# Mutations in a minibinder against TsaE

The target was the tRNA threonylcarbamoyladenosine biosynthesis protein TsaE from Synechococcales.

Target sequence: MKSWLADAAATEDLGRDLINRLLPGANATEPLPGPATLPVLLLRGALGAGKTCLTRGLARGLGIEEPITSPTFALAQHYSGWRHGTETALVHLDLYRLEQPAAADELFLQEQEQAEERGALLVVEWPERLSFTPPGSWTVQLEIVAEGRLARLSAATAP

Starting binder sequence: DRRHLRRVVFYLDESELPEIERDDARWGIVDDGDLRRLLARAVSVRVKADDEEASIIVDIEVRKTGDPAADLELALMIAVGEYLRYLAERRRRQ

In silico complex, binder last:
Amino acid sequence: MKSWLADAAATEDLGRDLINRLLPGANATEPLPGPATLPVLLLRGALGAGKTCLTRGLARGLGIEEPITSPTFALAQHYSGWRHGTETALVHLDLYRLEQPAAADELFLQEQEQAEERGALLVVEWPERLSFTPPGSWTVQLEIVAEGRLARLSAATAP
Amino acid sequence: DRRHLRRVVFYLDESELPEIERDDARWGIVDDGDLRRLLARAVSVRVKADDEEASIIVDIEVRKTGDPAADLELALMIAVGEYLRYLAERRRRQ
């Protein structure tokens, strides 16, 4: 899938819409599936390409009302919300500061386990720090272009 | 009940020291007694050190208070305090 994004609002709208596409068998009115069915979402793109803006859109699609922030030094934050009467969760992981692949891999695996236990959507910025591509993941590639952004959604690997 | 907890993971290394030192008044962490008072307000704090990198990863859970910014500030103060303690202990081992 390719999308042209005129501004930040369009980027947030894409994030909201992706929730409907990433949740298997989902109807807009149905509860989210149980834990183990939520994918890992990998966000690629340069600084300023809109990765955190996209994450805000994802969170809104999940009914998360608390603000999505980037506090100083934070690598991972856990959020919760409500969608159609069911608890939702999002784990936001930013690997930019972990230049050593072994450290990035270790944190990713820890957070993936936590996300699976909660049925959370795991959103990873700077997945390039990992030494492997997580199986069953999806990638959003964001590119800055003259008149906005281009977004490409693709499966990183088959499960 | 994890729904009432805020979990944050921090990474700190020596590249962060200029920012920490520049804003001493913000952090307010000057001794072990101050850190103990902060730790008493946390549900859990786990620290993993890497002496080769002079770095730590701090995994923190605090209770949600209805003020996410204040919750995160408490967690951040704990993480900075743990890092300063780590550095002091590392220096003593040398």

All structures and effects on binding described here were predicted by computer, and none was measured in a laboratory.

## The first strand and the adjoining helix

With Tyr11Gly in place, the binder was predicted to bind far worse than the starting sequence. Tyr11, in the binder's first strand, had made a backbone hydrogen bond with target Phe73 and rested against target Leu75 and Leu98. The mutant could not be placed reliably on the target. Glycine removes the ring and loosens the backbone, and this particular sequence may have had too little support elsewhere to compensate. The mutation was dropped.

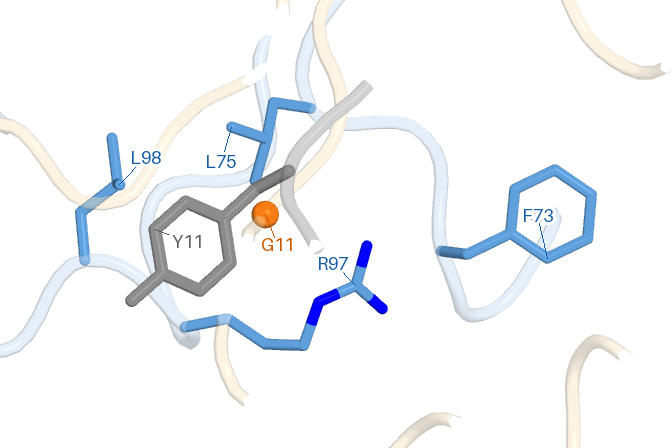
Tyr11Gly beside target Phe73, Leu75, Arg97 and Leu98, with the old side chain in gray, the new residue in orange and the target's residues in blue. In every panel, a dashed line is a polar contact in that particular model; only those that persist from model to model count as bonds in the text.

With Glu16Asp installed, the design was expected to be a far superior binder. In the binder's first helix, both acids touched target Phe73 and formed a salt bridge with target Arg97. The differences lay elsewhere: binder Asp13 gained a salt bridge to Arg97, the backbone of binder Tyr11 hydrogen-bonded to that same arginine, and binder Arg6 bonded to target Gln77, although binder Glu19 left Phe73. Aspartate is one methylene shorter than glutamate and may have drawn Arg97 within reach of additional partners. This mutant became the parent sequence.

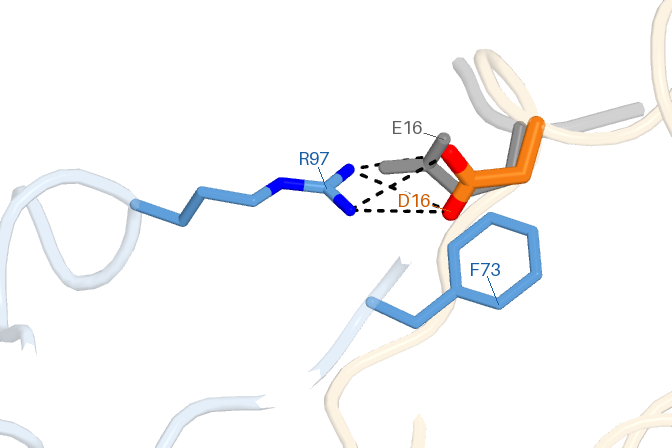
Glu16Asp with target Phe73 and Arg97.

Tyr11Gly was then made in the new parent sequence, and the predicted affinity was sharply lowered. The tyrosine had by now lain against target Leu75, Arg97 and Leu98, with backbone hydrogen bonds to target Phe73 and Arg97. Without it, no dependable binding arrangement emerged, so the added bonds around Arg97 apparently could not offset the loss. Tyr11 was retained.

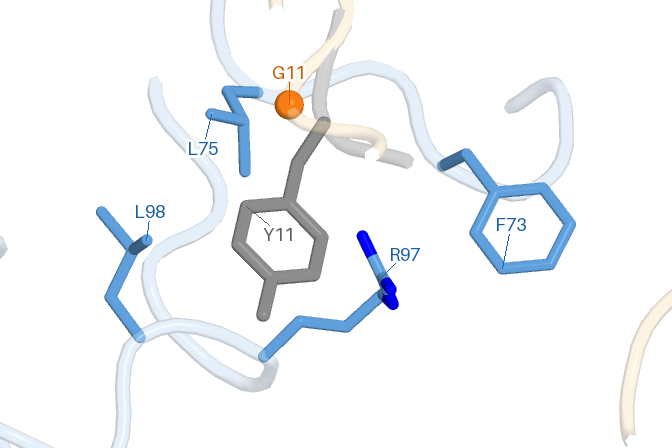
Tyr11Gly in the Asp16 background, with target Phe73, Leu75, Arg97 and Leu98.

Following Leu12Trp, the modelled complex was far less stable. Leu12, in the binder's first strand, had packed against target Phe73, whereas the mutant had no well-defined position on the target. The fused rings of tryptophan were perhaps too bulky for the space beside that phenylalanine, and leucine was kept.

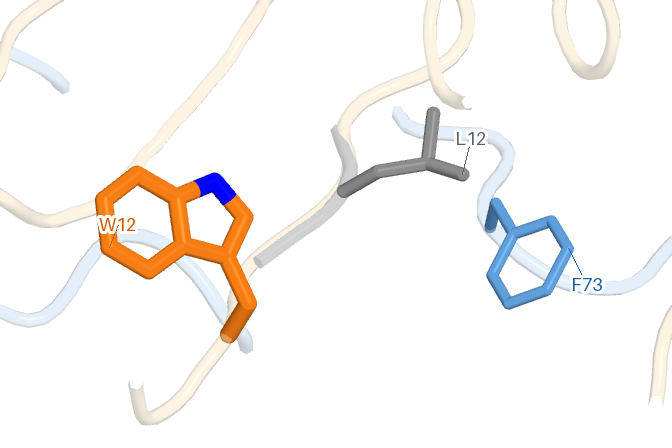
Leu12Trp, laid onto the parent sequence's pose, beside target Phe73.

## The amino-terminal segment and the third helix

Relative to the parent sequence, Arg3Met and Arg6Val together made a far poorer predicted binder. Binder Arg3, in the opening loop, had leaned on target Glu87, while Arg6, in the first strand, had formed a salt bridge with target Glu66 and a hydrogen bond to target Gln77. The mutant yielded no trustworthy complex and was set aside. Removing positive charges near acidic residues was a plausible cause, but neither mutation could be blamed individually.

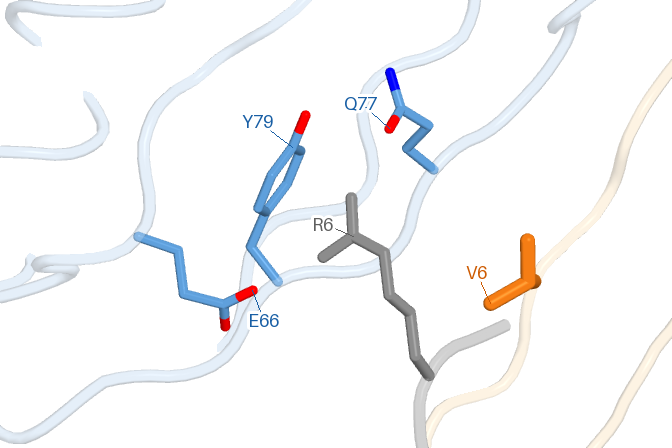
Arg6Val, with the mutant laid onto the parent sequence's pose, near target Glu66, Gln77 and Tyr79.

Leu72Gly was computed to be a probable impairment. Leu72, in the binder's third helix, had covered target Pro71. Glycine made no lasting contact, and the salt bridge between binder Arg6 and target Glu66 also disappeared. Both the loss of nonpolar surface and glycine's low helix propensity may have contributed. The parent sequence stood.

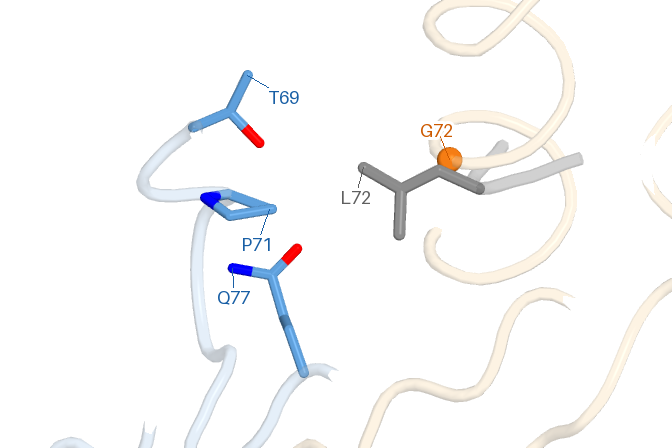
Leu72Gly with target Thr69, Pro71 and Gln77.

With Arg3Tyr and Val9Ile in place, the binder was predicted to bind far worse. Binder Arg3 had touched target Glu87, and Val9, in the first strand, had paired its backbone with target Leu75 and Ala76 while nestling against the alanine. The mutant's placement was uncertain. An extra carbon at position 9 might have crowded the paired strands, but the tyrosine could equally have been responsible. Neither mutation was carried forward.

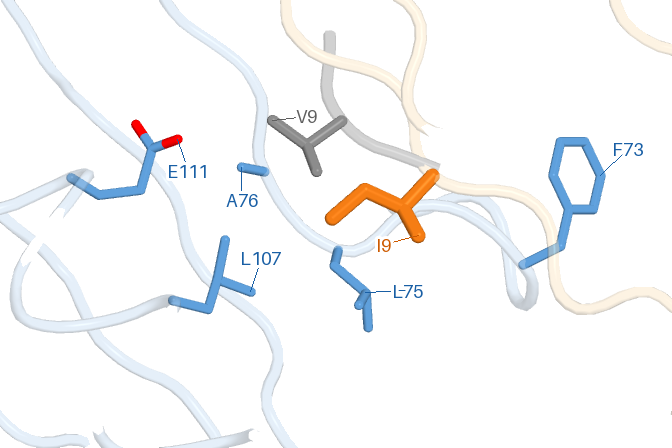
Val9Ile among target Phe73, Leu75, Ala76, Leu107 and Glu111.

## Around target Phe73 and Gln110

With Asp23Leu installed, the design was expected to be a superior binder. Asp23, in the binder's first helix, had made no persistent contact, but leucine reached target Phe73. Binder Glu19 and Ile20 also closed onto that ring, and binder Val9 met target Leu75. Exchanging a carboxylate for a hydrocarbon probably gave the phenylalanine a more complete nonpolar surround. This mutant became the parent sequence.

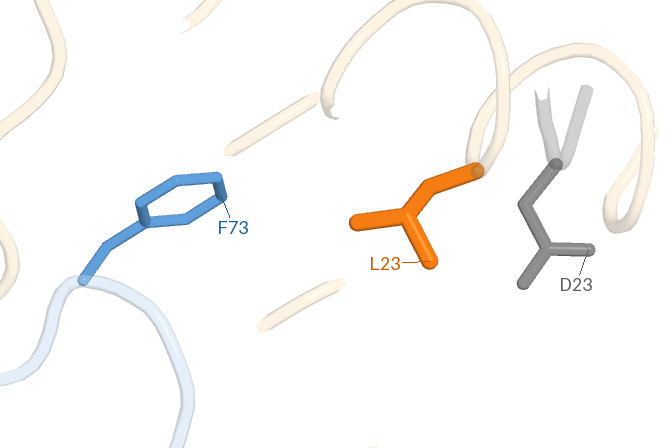
Asp23Leu beside target Phe73.

The next mutation was Asp59Thr, and relative to the parent sequence the computed affinity was raised. Asp59, in the binder's third strand, had only grazed target Gln110 in this background, whereas threonine hydrogen-bonded to it. Binder Arg2 gained a hydrogen bond to target Gln114 and a salt bridge with target Glu117. Binder Arg7 gave up hydrogen bonds to target His78 and Gln114 but settled against the latter. In the starting complex, Asp59 had sat near target Glu111, so a neutral side chain suited to strands plausibly eased the approach to this acidic helix. Thr59 joined Asp16 and Leu23 in the parent sequence.

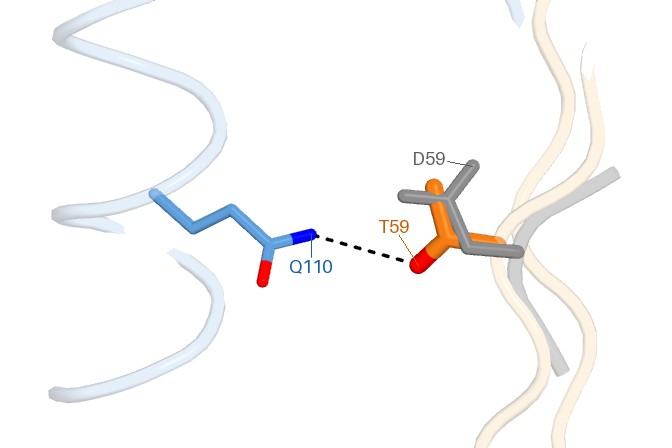
Asp59Thr beside target Gln110.

## Along the target's strands and acidic helix

Following Arg3His, the modelled complex was about equally stable. Histidine in the binder's opening loop lay against target Glu87 as arginine had, which suggested that this contact did not require a long, fully charged side chain. The mutation was not adopted.

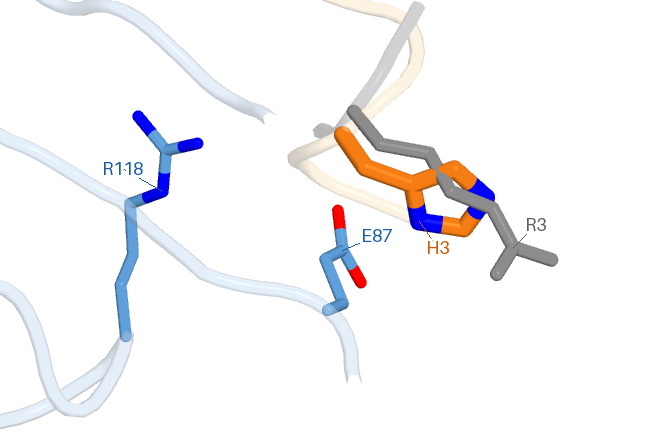
Arg3His with target Glu87 and Arg118.

Relative to the parent sequence, Val8Phe made a roughly equivalent predicted binder. Either residue at this first-strand position touched target Gln77. Binder Ser15 gained a hydrogen bond to target Arg97, and binder Ile57 and Pro68 met target Leu75 and Glu66, respectively. However, binder Lys48 stopped packing against target Glu106, and binder Thr59 lost its bond to target Gln110. The gains and losses may have cancelled, and valine stayed.

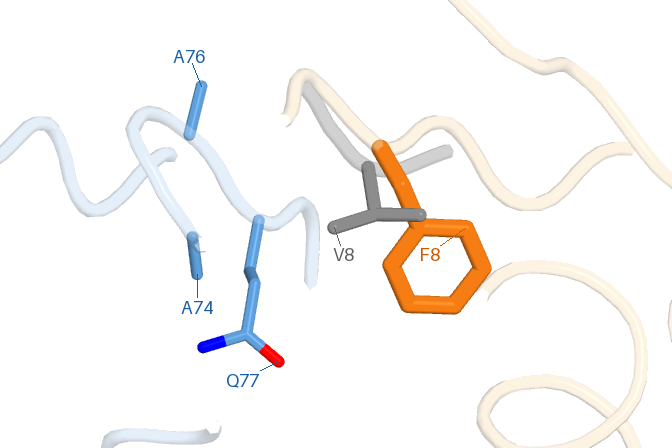
Val8Phe with target Ala74, Ala76 and Gln77.

Lys48Tyr was computed to make little difference. Lys48, in the binder's second strand, had lain against target Glu106 and formed a salt bridge with it. Tyrosine merely brushed target Gln110, and binder Arg46 lost its hydrogen bond to that glutamine. These polar contacts seemed to contribute little, as often happens where water competes for the same groups. The parent sequence was unchanged.

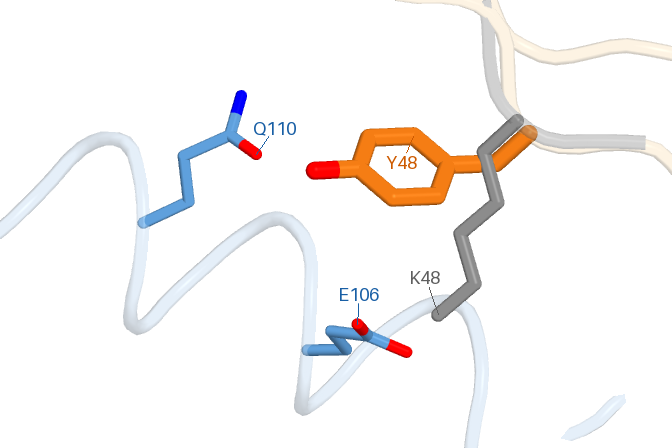
Lys48Tyr with target Glu106 and Gln110.

With Lys48Glu in place, the binder was predicted to bind about as well as the parent sequence. The mutation replaced the salt bridge to target Glu106 with a pair of neighboring negative charges. The contacts did not explain the lack of a penalty, although the result agreed with position 48 being permissive. Lysine was kept.

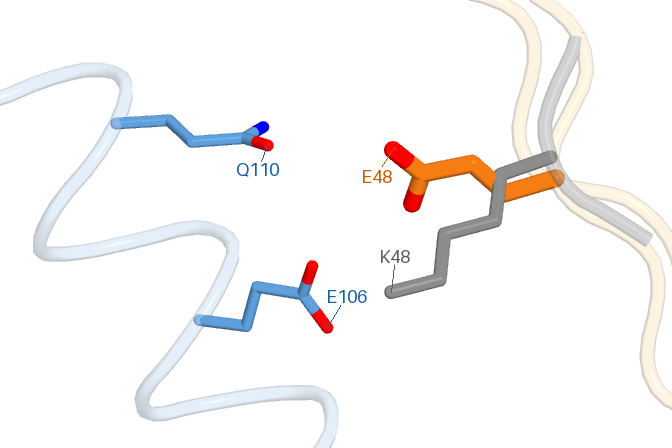
Lys48Glu with target Glu106 and Gln110.

## The target loops bearing Phe73 and Arg97

With Leu76Glu installed, the design was expected to be a comparable binder. Leu76, in the binder's third helix, had rested on target Phe73, while glutamate only skimmed target Pro71 and Thr72. The binder's first strand and first helix perhaps covered the ring well enough to make this contact dispensable. The mutation was not retained.

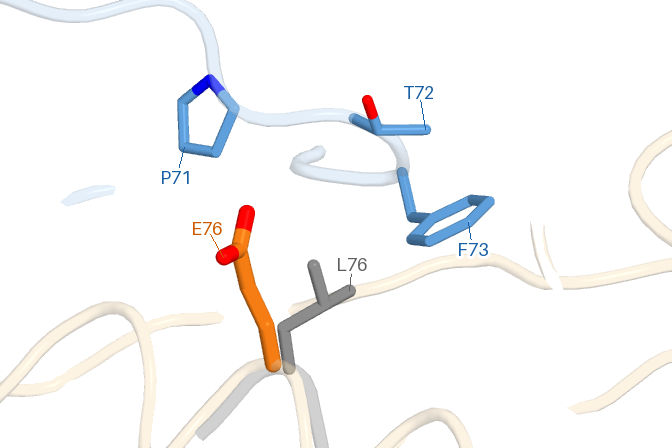
Leu76Glu with target Pro71, Thr72 and Phe73.

For Leu12Phe, the predicted affinity was neither appreciably raised nor lowered. Phenylalanine preserved the first strand's contact with target Phe73, although binder Ile20 lost its own contact with that ring. Position 12 thus appeared to have room for a single ring, though not for the larger tryptophan tried in an earlier background. Leucine remained.

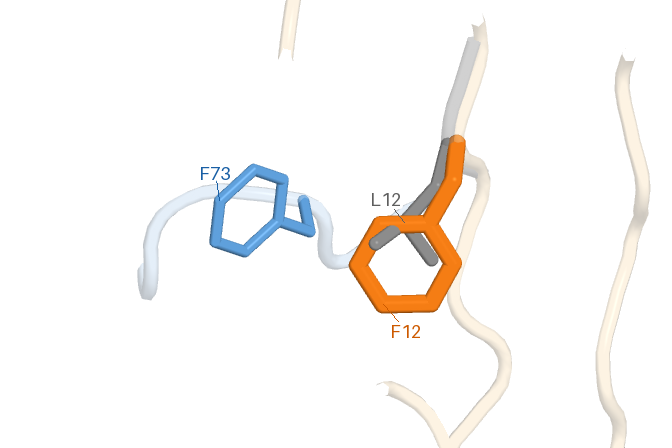
Leu12Phe beside target Phe73.

Following Tyr11Phe, the modelled complex was about as stable as before. Phenylalanine kept the backbone bond with target Phe73 and the packing against target Leu75, Arg97 and Leu98. It also restored the backbone bond to Arg97, which the parent sequence had by then lost. The tyrosine hydroxyl seemed unnecessary, but its removal brought no clear gain and was not carried forward.

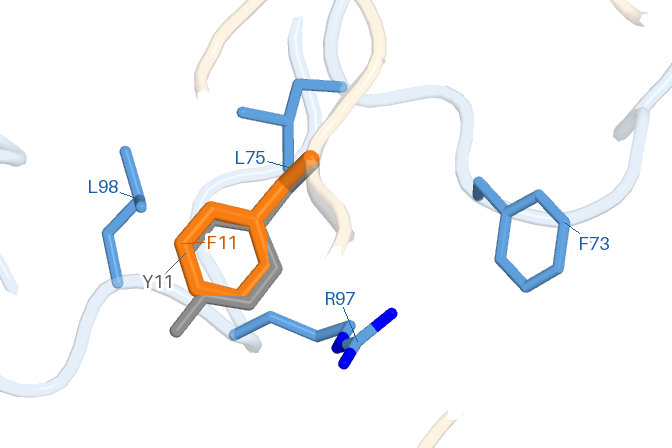
Tyr11Phe with target Phe73, Leu75, Arg97 and Leu98.

Relative to the parent sequence, Tyr11Gly and Asp24Ala together made a better predicted binder. Gly11 gave up the ring's packing but kept the backbone bond with target Phe73 and added one to target Arg97. Binder Ile57 came against target Leu75, which the tyrosine had previously touched. Position 24, in the binder's first helix, had no sustained target contact as either aspartate or alanine.

Glycine had been very costly in earlier backgrounds, so its effect appeared to depend on the surrounding sequence. Alanine favors helices and may have steadied the binder, while Leu23 and Thr59 may have supplied support that was previously missing. Neither mutation was tested alone in this parent sequence, so the gain belonged to the pair, and both were kept.

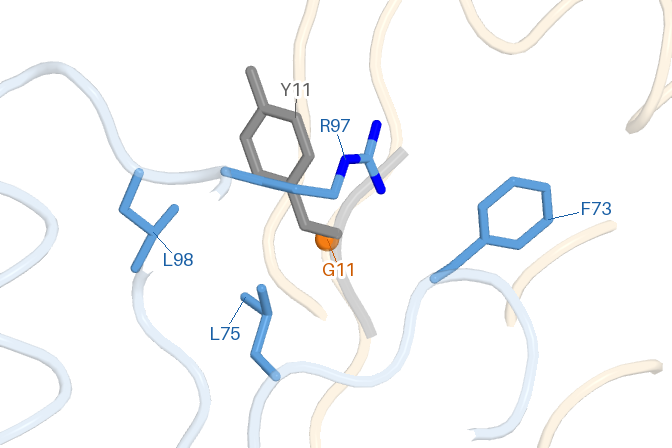
Tyr11Gly in the mutant also carrying Asp24Ala, with target Phe73, Leu75, Arg97 and Leu98.

## The interface as a whole

The best design overall carried Tyr11Gly, Glu16Asp, Asp23Leu, Asp24Ala and Asp59Thr. Its interface was modelled with confidence, and it was predicted to bind far better than the starting sequence.

Final binder sequence: DRRHLRRVVFGLDESDLPEIERLAARWGIVDDGDLRRLLARAVSVRVKADDEEASIIVTIEVRKTGDPAADLELALMIAVGEYLRYLAERRRRQ

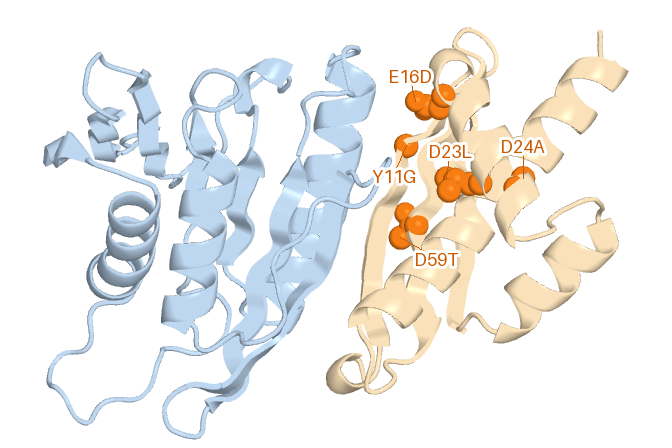
The whole final complex, with the target in pale blue, the binder in pale orange and the side chains that differ from the start as orange spheres.

The predictions favored a binder whose first strand paired its backbone, at positions 7, 9 and 11, with target His78, Ala76, Leu75 and Phe73. They also favored enclosing the Phe73 ring, which in the final complex was met by binder Phe10, Leu12, Asp16, Glu19, Ile20 and Leu76. Leucine was preferred to aspartate at binder position 23, although its direct contact did not persist in that complex.

Around this core, the favored binder offered target Arg97 short acidic side chains at positions 13 and 16, and target Gln110 a neutral hydrogen-bonding partner at position 59. Binder Arg2, Arg6 and Arg7 paired with target Glu117, Glu66 and Glu111, respectively. Binder positions 3, 8, 48 and 76 tolerated the single mutations tried there.

The predictions disfavored tryptophan at binder position 12, glycine at 72, and the pairs Arg3Met with Arg6Val and Arg3Tyr with Val9Ile. At position 11 they accepted tyrosine or phenylalanine, and favored glycine only in the sequence that also carried Leu23, Ala24 and Thr59.